Interviewer: The target is a DUF86 domain-containing protein from Thermofilum, and the site is a patch of helices and adjoining loops. The binder is an antibody Fv, numbered sequentially along each chain.

Target sequence: MTSPGEPRINKEYVLSVVAEARDSISFVKKVSQKPFDSLSDAEKYAIRYHLIIIAEALASIALHLCRNMLSQRPETPSHAVRLLADNNIIPGEVAEDILRFLRMRNLLVHRYWTVDDRKIYENIKSDFNSIENFLEVVLEIVRGEI

Starting design: VH: QVQLQHSGGGLEQPGGSLRISCAASGFTFSNYQFSWVRQAPGKGLQWVSTIWVAVSYTHYADSVRGRFTVSRDTSKNMVYLQMNSLRVEDTALYYCVKMQYKREFWGQGTLVTVSS VL: DIQMTQSPATLSVSPGETVTLSCRASQSIFGYLAWYRHKAGQAPMILVSGASTLGSGAPARFSGSGYGTEFTLTITSLQSEDFAVYYCLQQFSVRQTFGQGTKVEVK

Modelled complex:
């Protein structure tokens, strides 16, 4: 039972979404240890698939936190991320990195193949630092409620 | 109700060390961030450091990096600022600041004086 | 570090006047800016966060605007408690920086 005035986070939902995102991050990190030009087409497709899963997880979590912690109903994931930063849930730089990652997801669904995939692949490691920081903040919020 | 109580201020010589602390009460979660902000006599506010407990993550102003260390004891709800290699320009009123969902809480400040 | 420059340094005004304070960042900080009022002998009080969001407990006479590098704080119908020093703080970088302050004093 949560105390009066505390967030009404769906803990099981959030934990499962975080776990799925982390599994996808781990997969991408492992596959991306080799040069882009040595990746098979199947590996490139798998990376794209997992990047989309990560972006959808971030969007879902950001919207959920806004609704259940901030009593806000932003209409877009991008607006949700900005609200979290404005309320000091995450640093502004982390928010802007996540926003860039969400925009990258939109590019992936438009099938702009070779050039975009290589550029995305070359920046994967730096993109994940802010995502992992965000996921840790989310986990601590959820665990603080238990 | 969150309340922040300072301790540990005082007088020290240049090159010396001092630890100041901030005790939080009315506080049930350890996953919120704390900051140290200082104001030297006759000067403006200066951000000193932030600790974000949830990610084991600390940041410092360039003027104190390498000399000051922020730390936390969650079992005691304490935040500390260890100040080493003190300089005269570190003389200031030091505030601890806690973010708690939709609000900022400021302690009353503790005076640190560094002089020969 | 991101430099925050406030202007004017000092503003002499009468109670009831409307004032506008300025803050400029050395690089884009998007909208990650807070405004504080600091009266002598008291802890600072947050007035605005996220460039334009009124802080909890801040009087409605305060409003903020701006994006990128240029920001303003407007105080309508200035009250006696508003004679104080005002600071902007950029919160885009994990290494936050305050402006130098603007002193608002009675004419």
């Amino acid at each position: 039972m949560t105390s009066p005035g505390e967030p009404r986070i769906n803990k099981e939902y959030v934990l499962s979404v975080v776990a799925e995102a982390r599994d996808s991050i781990s997969f991408v990190k492992k596959v991306s240890q080799k040069p882009f030009d040595s990746l098979s087409d199947a590996e490139k497709y798998a990376i794209r698939y997992h990047l989309i899963i990560i972006a959808e997880a971030l969007a879902s979590i950001a919207l959920h936190l806004c609704r259940n912690m901030l009593s806000q109903r932003p209409e877009t994931p991008s607006h949700a991320v900005r609200l979290l930063a404005d309320n000091n849930i995450i640093p502004g730089e982390v928010a802007e990195d996540i926003l860039r990652f969400l925009r990258m997801r939109n590019l992936l669904v438009h099938r702009y193949w070779t050039v975009d995939d290589r550029k995305i692949y070359e920046n994967i490691k730096s993109d994940f630092n802010s995502i992992e920081n965000f996921l840790e903040v989310v986990l601590e919020i959820v665990r603080g409620e238990i | 109700q969150v309340q922040l109580q300072h301790s540990g201020g005082g007088l020290e010589q240049p090159g010396g060390s001092l630890r100041i602390s901030c005790a939080a009460s009315g506080f049930t979660f350890s996953n919120y961030q704390f900051s140290w902000v200082r104001q030297a006599p006759g000067k403006g506010l200066q951000w000193v450091s932030t600790i974000w407990v949830a990610v084991s993550y600390t940041h410092y102003a360039d003027s104190v990096r390498g000399r000051f260390t922020v730390s936390r004891d969650t079992s005691k709800n304490m935040v500390y600022l260890q100040m080493n290699s003190l300089r005269v320009e570190d003389t200031a009123l030091y505030y601890c600041v806690k973010m708690q969902y939709k609000r900022e809480f400021w302690g009353q400040g503790t005076l640190v004086t560094v002089s020969s | 570090d991101i430099q925050m420059t406030q202007s004017p340094a000092t503003l002499s005004v009468s109670p009831g006047e409307t004032v506008t304070l300025s803050c400029r960042a050395s690089q884009s900080i998007f909208g990650y800016l807070a405004w504080y009022r600091h009266k002598a002998g008291q802890a600072p009080m947050i007035l605005v966060s996220g460039a334009s969001t009124l802080g909890s407990g801040a009087p409605a006479r305060f409003s903020g605007s701006g994006y990128g590098t240029e920001f303003t704080l407007t105080i309508t119908s200035l009250q006696s408690e508003d004679f104080a020093v005002y600071y902007c703080l950029q919160q885009f970088s994990v290494r936050q920086t305050f402006g130098q302050g603007t002193k608002v004093e009675v004419k």

How do they meet?

Designer: All structures and binding changes here come from computed predictions, not measurements. Heavy W52 lies against target I89, I90 and P91, while the light chain covers target G92, E93 and E96.

Interviewer: The first trial changes V to A at heavy 53, Q to K at light 91 and V to S at light 94. Heavy V53 has no stable contact, light Q91 grazes target N88 and G92, and light V94 rests on target P91 and E93. Gain or loss for binding?

Designer: A predicted gain, and all three carry forward. Heavy A53 brushes target V137, E140 and I141. Light K91 packs against target N88 and forms a backbone hydrogen bond with G92. Light S94 bonds to target E93 through backbone and side chain. The added bonds probably help, though no substitution is isolated.

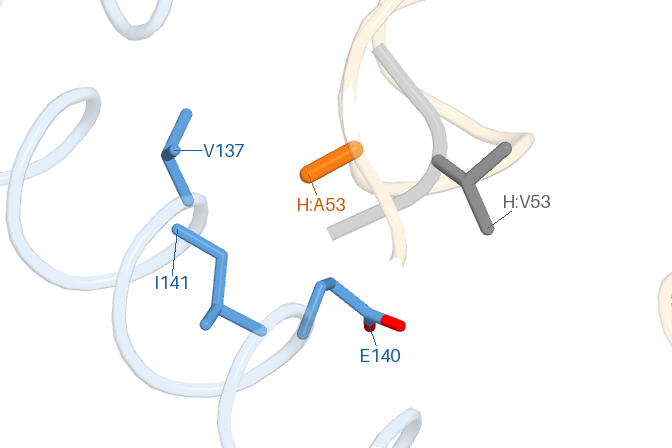
V (gray) to A (orange) at heavy 53, with target V137, E140 and I141 in blue. Dashes in these pictures mark polar contacts in a single prediction; the discussion ignores those that don't recur across predictions.

Interviewer: Next come Y to S at heavy 32 and Y to Q at light 32. The heavy tyrosine touches target I89 and bonds to M69's backbone. The light one covers target A85, G92 and E96, bonding to E96. Is the variant stickier?

Designer: No, it is predicted to be far less sticky. No reliable pose emerges, so I can only suspect that losing both rings removes too much packing.

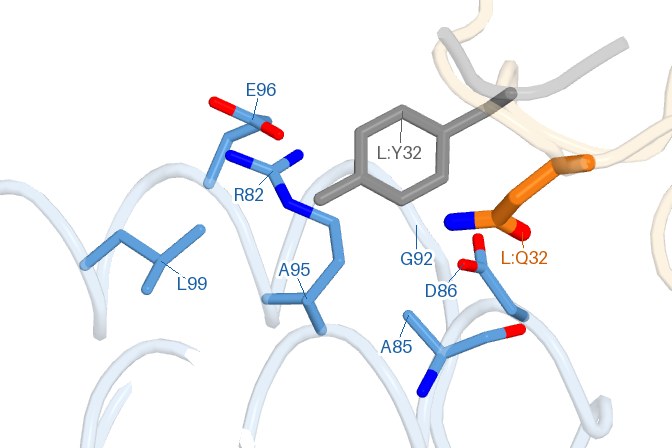
Y to Q at light 32, with target A85, G92 and E96.

Interviewer: Take A to S at heavy 54, which rests on target E140, and K to P at heavy 102, which grazes target N87. Is that preferred over the best design so far?

Designer: No, modelled binding is far worse. The serine still meets target E140, and the proline has no lasting contact. Proline may constrain the loop, but the contacts don't explain so large a drop.

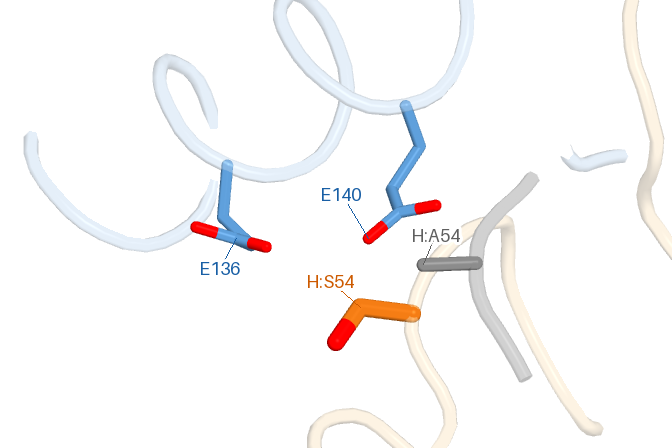
A to S at heavy 54, with target E136 and E140.

Interviewer: What about Y to E at heavy 57 and F to I at light 30? Those rings lie on target V137 and E96, respectively.

Designer: A large predicted loss. The glutamate finds no stable partner, the isoleucine only skims target E96, and the binder shifts, shedding other contacts. A charge probably suits the nonpolar target V137 poorly.

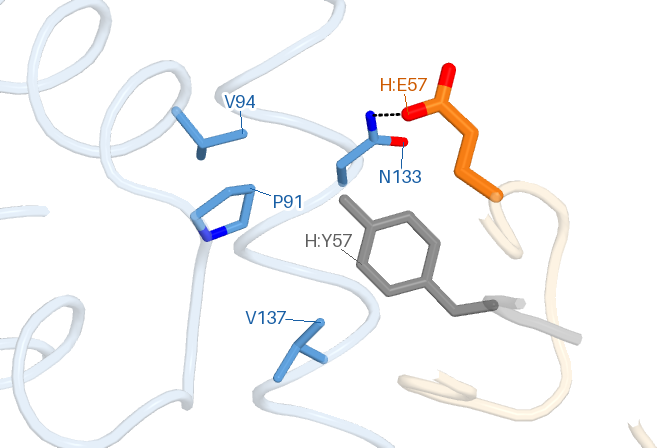
Y to E at heavy 57, with target P91, N133 and V137.

Interviewer: Now K to Q at light 91, which contacts target N88 and G92, and S to F at light 94, which bonds to target E93. Stickier?

Designer: No, much less sticky in the prediction. Both backbone bonds survive, and the phenylalanine meets target P91 and V94. That apparently cannot replace the lysine's packing against target N88 and the serine's side-chain bond.

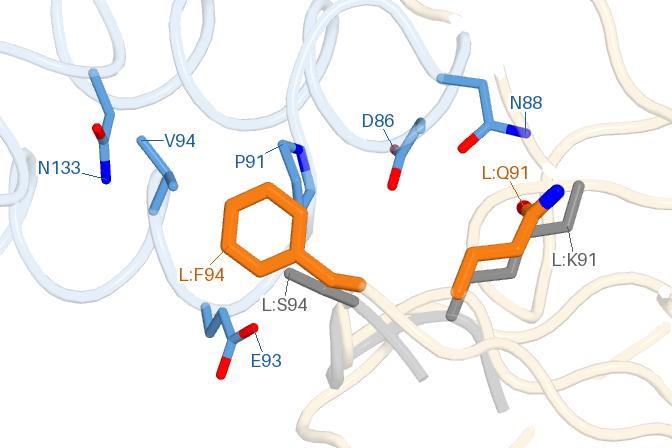
K to Q at light 91 and S to F at light 94, with target N88, P91 and E93.

Interviewer: Consider F to I at heavy 29, F to R at light 30 and K to T at light 91. The first position grazes target E145, the second covers E96, and the third meets N88 and G92. Is this variant preferred?

Designer: No, the best design so far is expected to bind far better. The variant's placement is too uncertain for contacts to explain why.

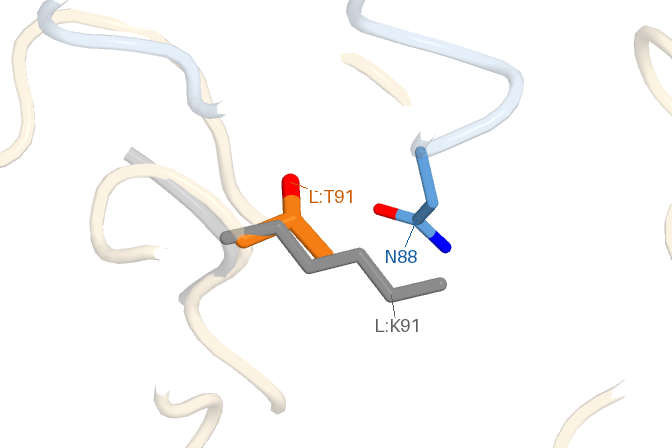
K to T at light 91, with target N88.

Interviewer: Suppose K to Q at light 91 comes with S to E at light 94, replacing the same partners of target N88, G92 and E93. Gain or loss?

Designer: A large computed loss. The glutamine bonds to target N88 and both backbone bonds remain, but the glutamate, resting on target P91, sits near E93. Repulsion between the negative charges is a plausible cause.

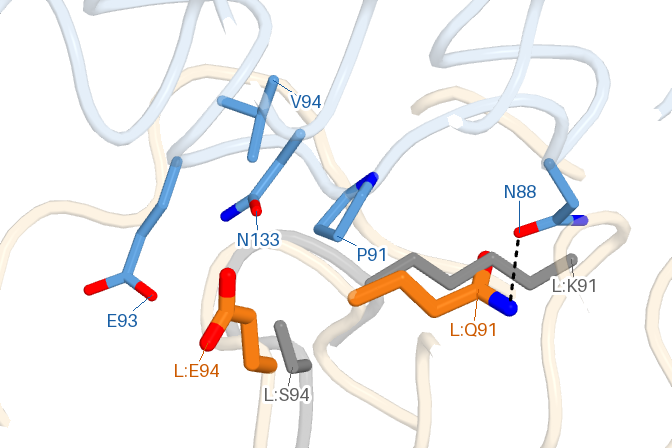
K to Q at light 91 and S to E at light 94, with target N88, P91 and E93.

Interviewer: Then Y to W at light 32, over target A85, G92 and E96, and G to L at light 50, just brushing target D86. Does that make it stickier?

Designer: No, predicted binding falls steeply. The tryptophan keeps those contacts and adds target R82 and A95, and the leucine presses on D86. However, light S94 loses a hydrogen bond to target E93. The extra bulk may disturb the light chain's fit.

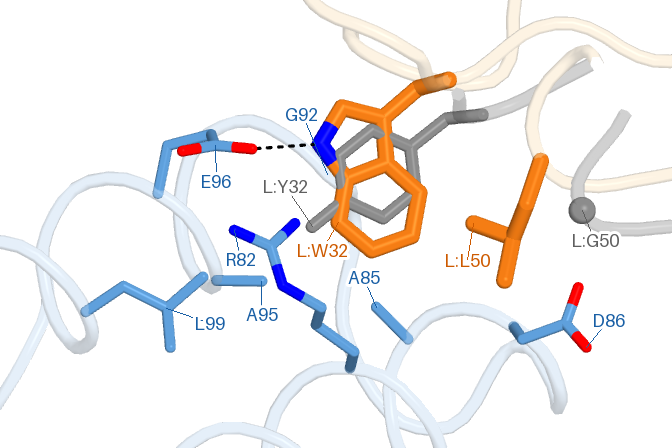
Y to W at light 32 and G to L at light 50, with target R82, D86 and E96.

Interviewer: Next are Y to L at heavy 32, which meets target M69 and I89, and F to Y at light 30, on target E96. Is this one preferred?

Designer: Yes, it is predicted to bind better, and both are kept. The leucine gives up the bond to target M69 and nestles against I89 and I141, while the tyrosine stays on E96. Heavy S56 also gains a bond to target E136. Leucine plausibly suits those nonpolar neighbours, though either substitution could be responsible.

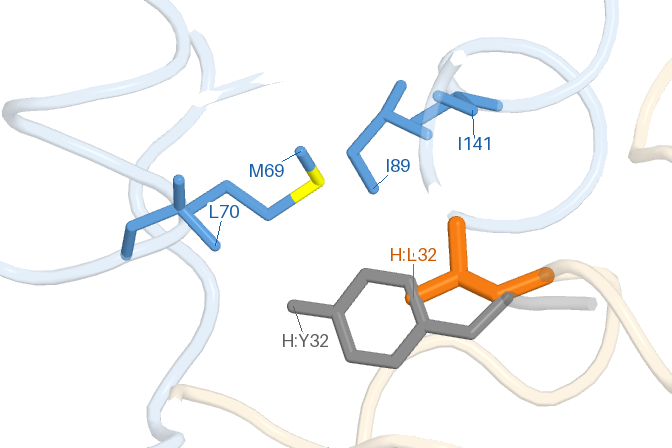
Y to L at heavy 32, with target M69, I89 and I141.

Interviewer: How about Y to F at heavy 101, now on target P4 and L70, with G to A at light 50, grazing target D86?

Designer: A modelled gain, and both carry forward. The phenylalanine settles against target M69, L70, N87 and I89, its backbone bonding to N88. The alanine still only grazes target D86. Heavy K102 gains packing with target D86 and N87, though some contacts elsewhere go. Dropping the hydroxyl may let the ring sit better in this largely hydrophobic patch.

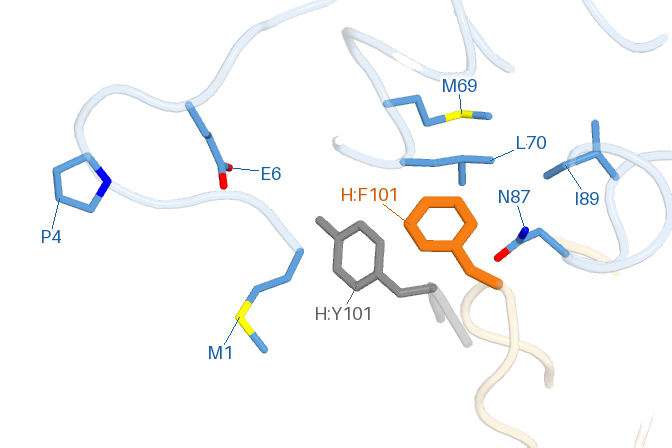
Y to F at heavy 101, with target M69, L70, N87 and I89.

Interviewer: Now A to H at heavy 54, against target E136 and V137, and K to Y at light 91, bonded to target G92's backbone. Stickier?

Designer: No, it is computed to be far less sticky. The histidine meets target E140, and the tyrosine keeps the bond and reaches D86. The binder shifts, and heavy F29 loses its packing with target I9, M69 and I141. Perhaps the larger rings force that move.

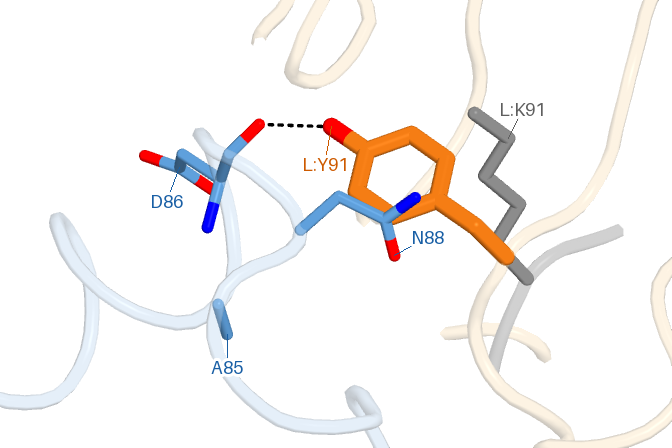
K to Y at light 91, with target A85, D86 and N88.

Interviewer: Take F to M at heavy 27, N to K at heavy 31 and F to Y at heavy 101. The first position skims target I146, the second bonds to E140's backbone, and the third occupies the patch around L70. Preferred?

Designer: No, the best design so far has better predicted binding. The methionine makes no stable contact, the lysine merely brushes target G144, and the tyrosine keeps M69, L70 and I89 but loses N87 and N88. Lost hydrogen bonds and reduced heavy F29 packing probably contribute.

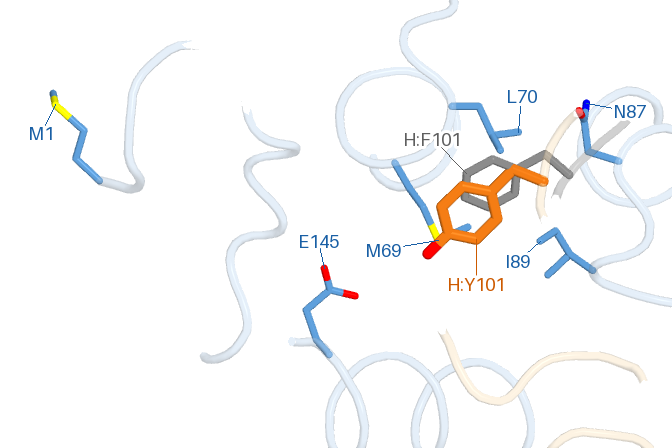
F to Y at heavy 101, with target M69, L70, N87 and I89.

Interviewer: And A to I at heavy 54, on target E136 and V137, with F to L at heavy 101, in that same patch around target L70? Gain or loss?

Designer: An expected loss. The isoleucine trades target V137 for E140, the leucine retains only L70, and heavy S30 loses its bonds to target G144. Leucine seems unable to span the patch as the ring does.

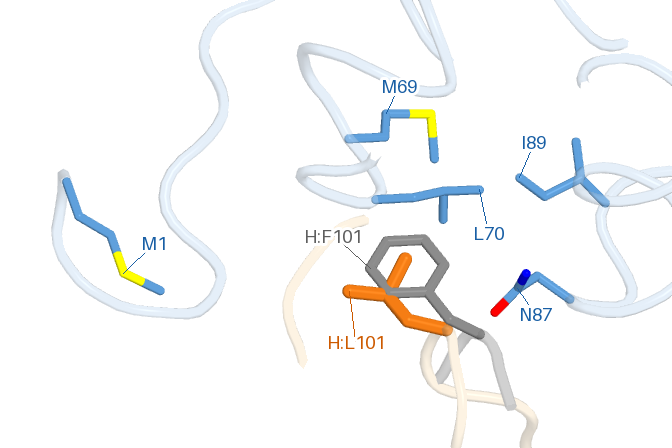
F to L at heavy 101, with target M69, L70 and I89.

Interviewer: What of T to P at heavy 28, backbone-bonded to target I146, and L to G at heavy 32, now just touching target I89? Stickier?

Designer: No, less sticky by prediction. Neither new residue holds a contact, and heavy F29 again loses packing. Proline lacks a backbone NH and glycine adds flexibility, so either might unsettle this loop.

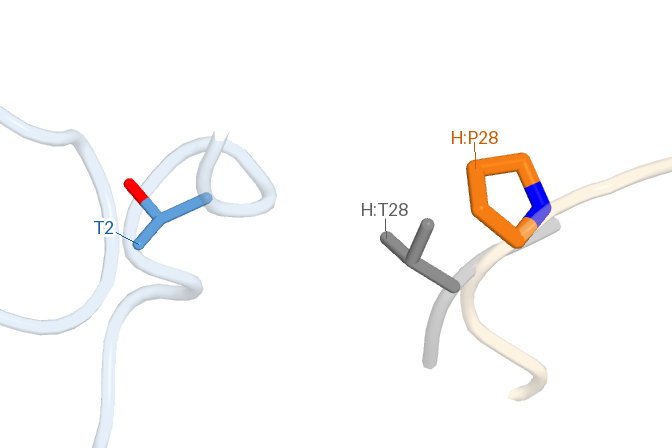
T to P at heavy 28, with target T2.

Interviewer: Which design is best overall?

Designer: The one with heavy L32, A53 and F101 and light Y30, A50, K91 and S94. It is predicted to bind far better than the start, with a confidently modelled interface.

Final design: VH: QVQLQHSGGGLEQPGGSLRISCAASGFTFSNLQFSWVRQAPGKGLQWVSTIWAAVSYTHYADSVRGRFTVSRDTSKNMVYLQMNSLRVEDTALYYCVKMQFKREFWGQGTLVTVSS VL: DIQMTQSPATLSVSPGETVTLSCRASQSIYGYLAWYRHKAGQAPMILVSAASTLGSGAPARFSGSGYGTEFTLTITSLQSEDFAVYYCLQKFSSRQTFGQGTKVEVK

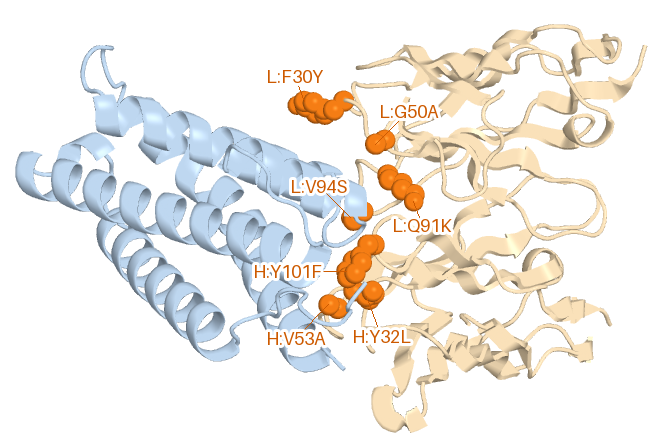
The final complex, target pale blue and binder pale orange, with side chains that differ from the start as orange spheres.

Interviewer: So what does this target want from a binder?

Designer: The predictions favor hydrophobic packing edged with hydrogen bonds. Heavy F29, W52, Y57 and F101 lay rings over target M69, L70, I89 to P91, V137 and I141. Heavy T28, S30 and N31 bond to the backbone near the target's end. Light Y30, Y32 and F92 gather around target E96, light K91 bonds to target G92, and light S94 offers target E93 a small hydroxyl group.

Because substitutions come in groups, single-position preferences remain inferences. The predictions lean toward leucine at heavy 32, lysine at light 91, and alanine at heavy 53, heavy 54 and light 50. They disfavor acids at heavy 57 and light 94, prolines at heavy 28 and 102, removing the interface rings, and added bulk at heavy 54 or light 32 and 50, even when it touches more of the target.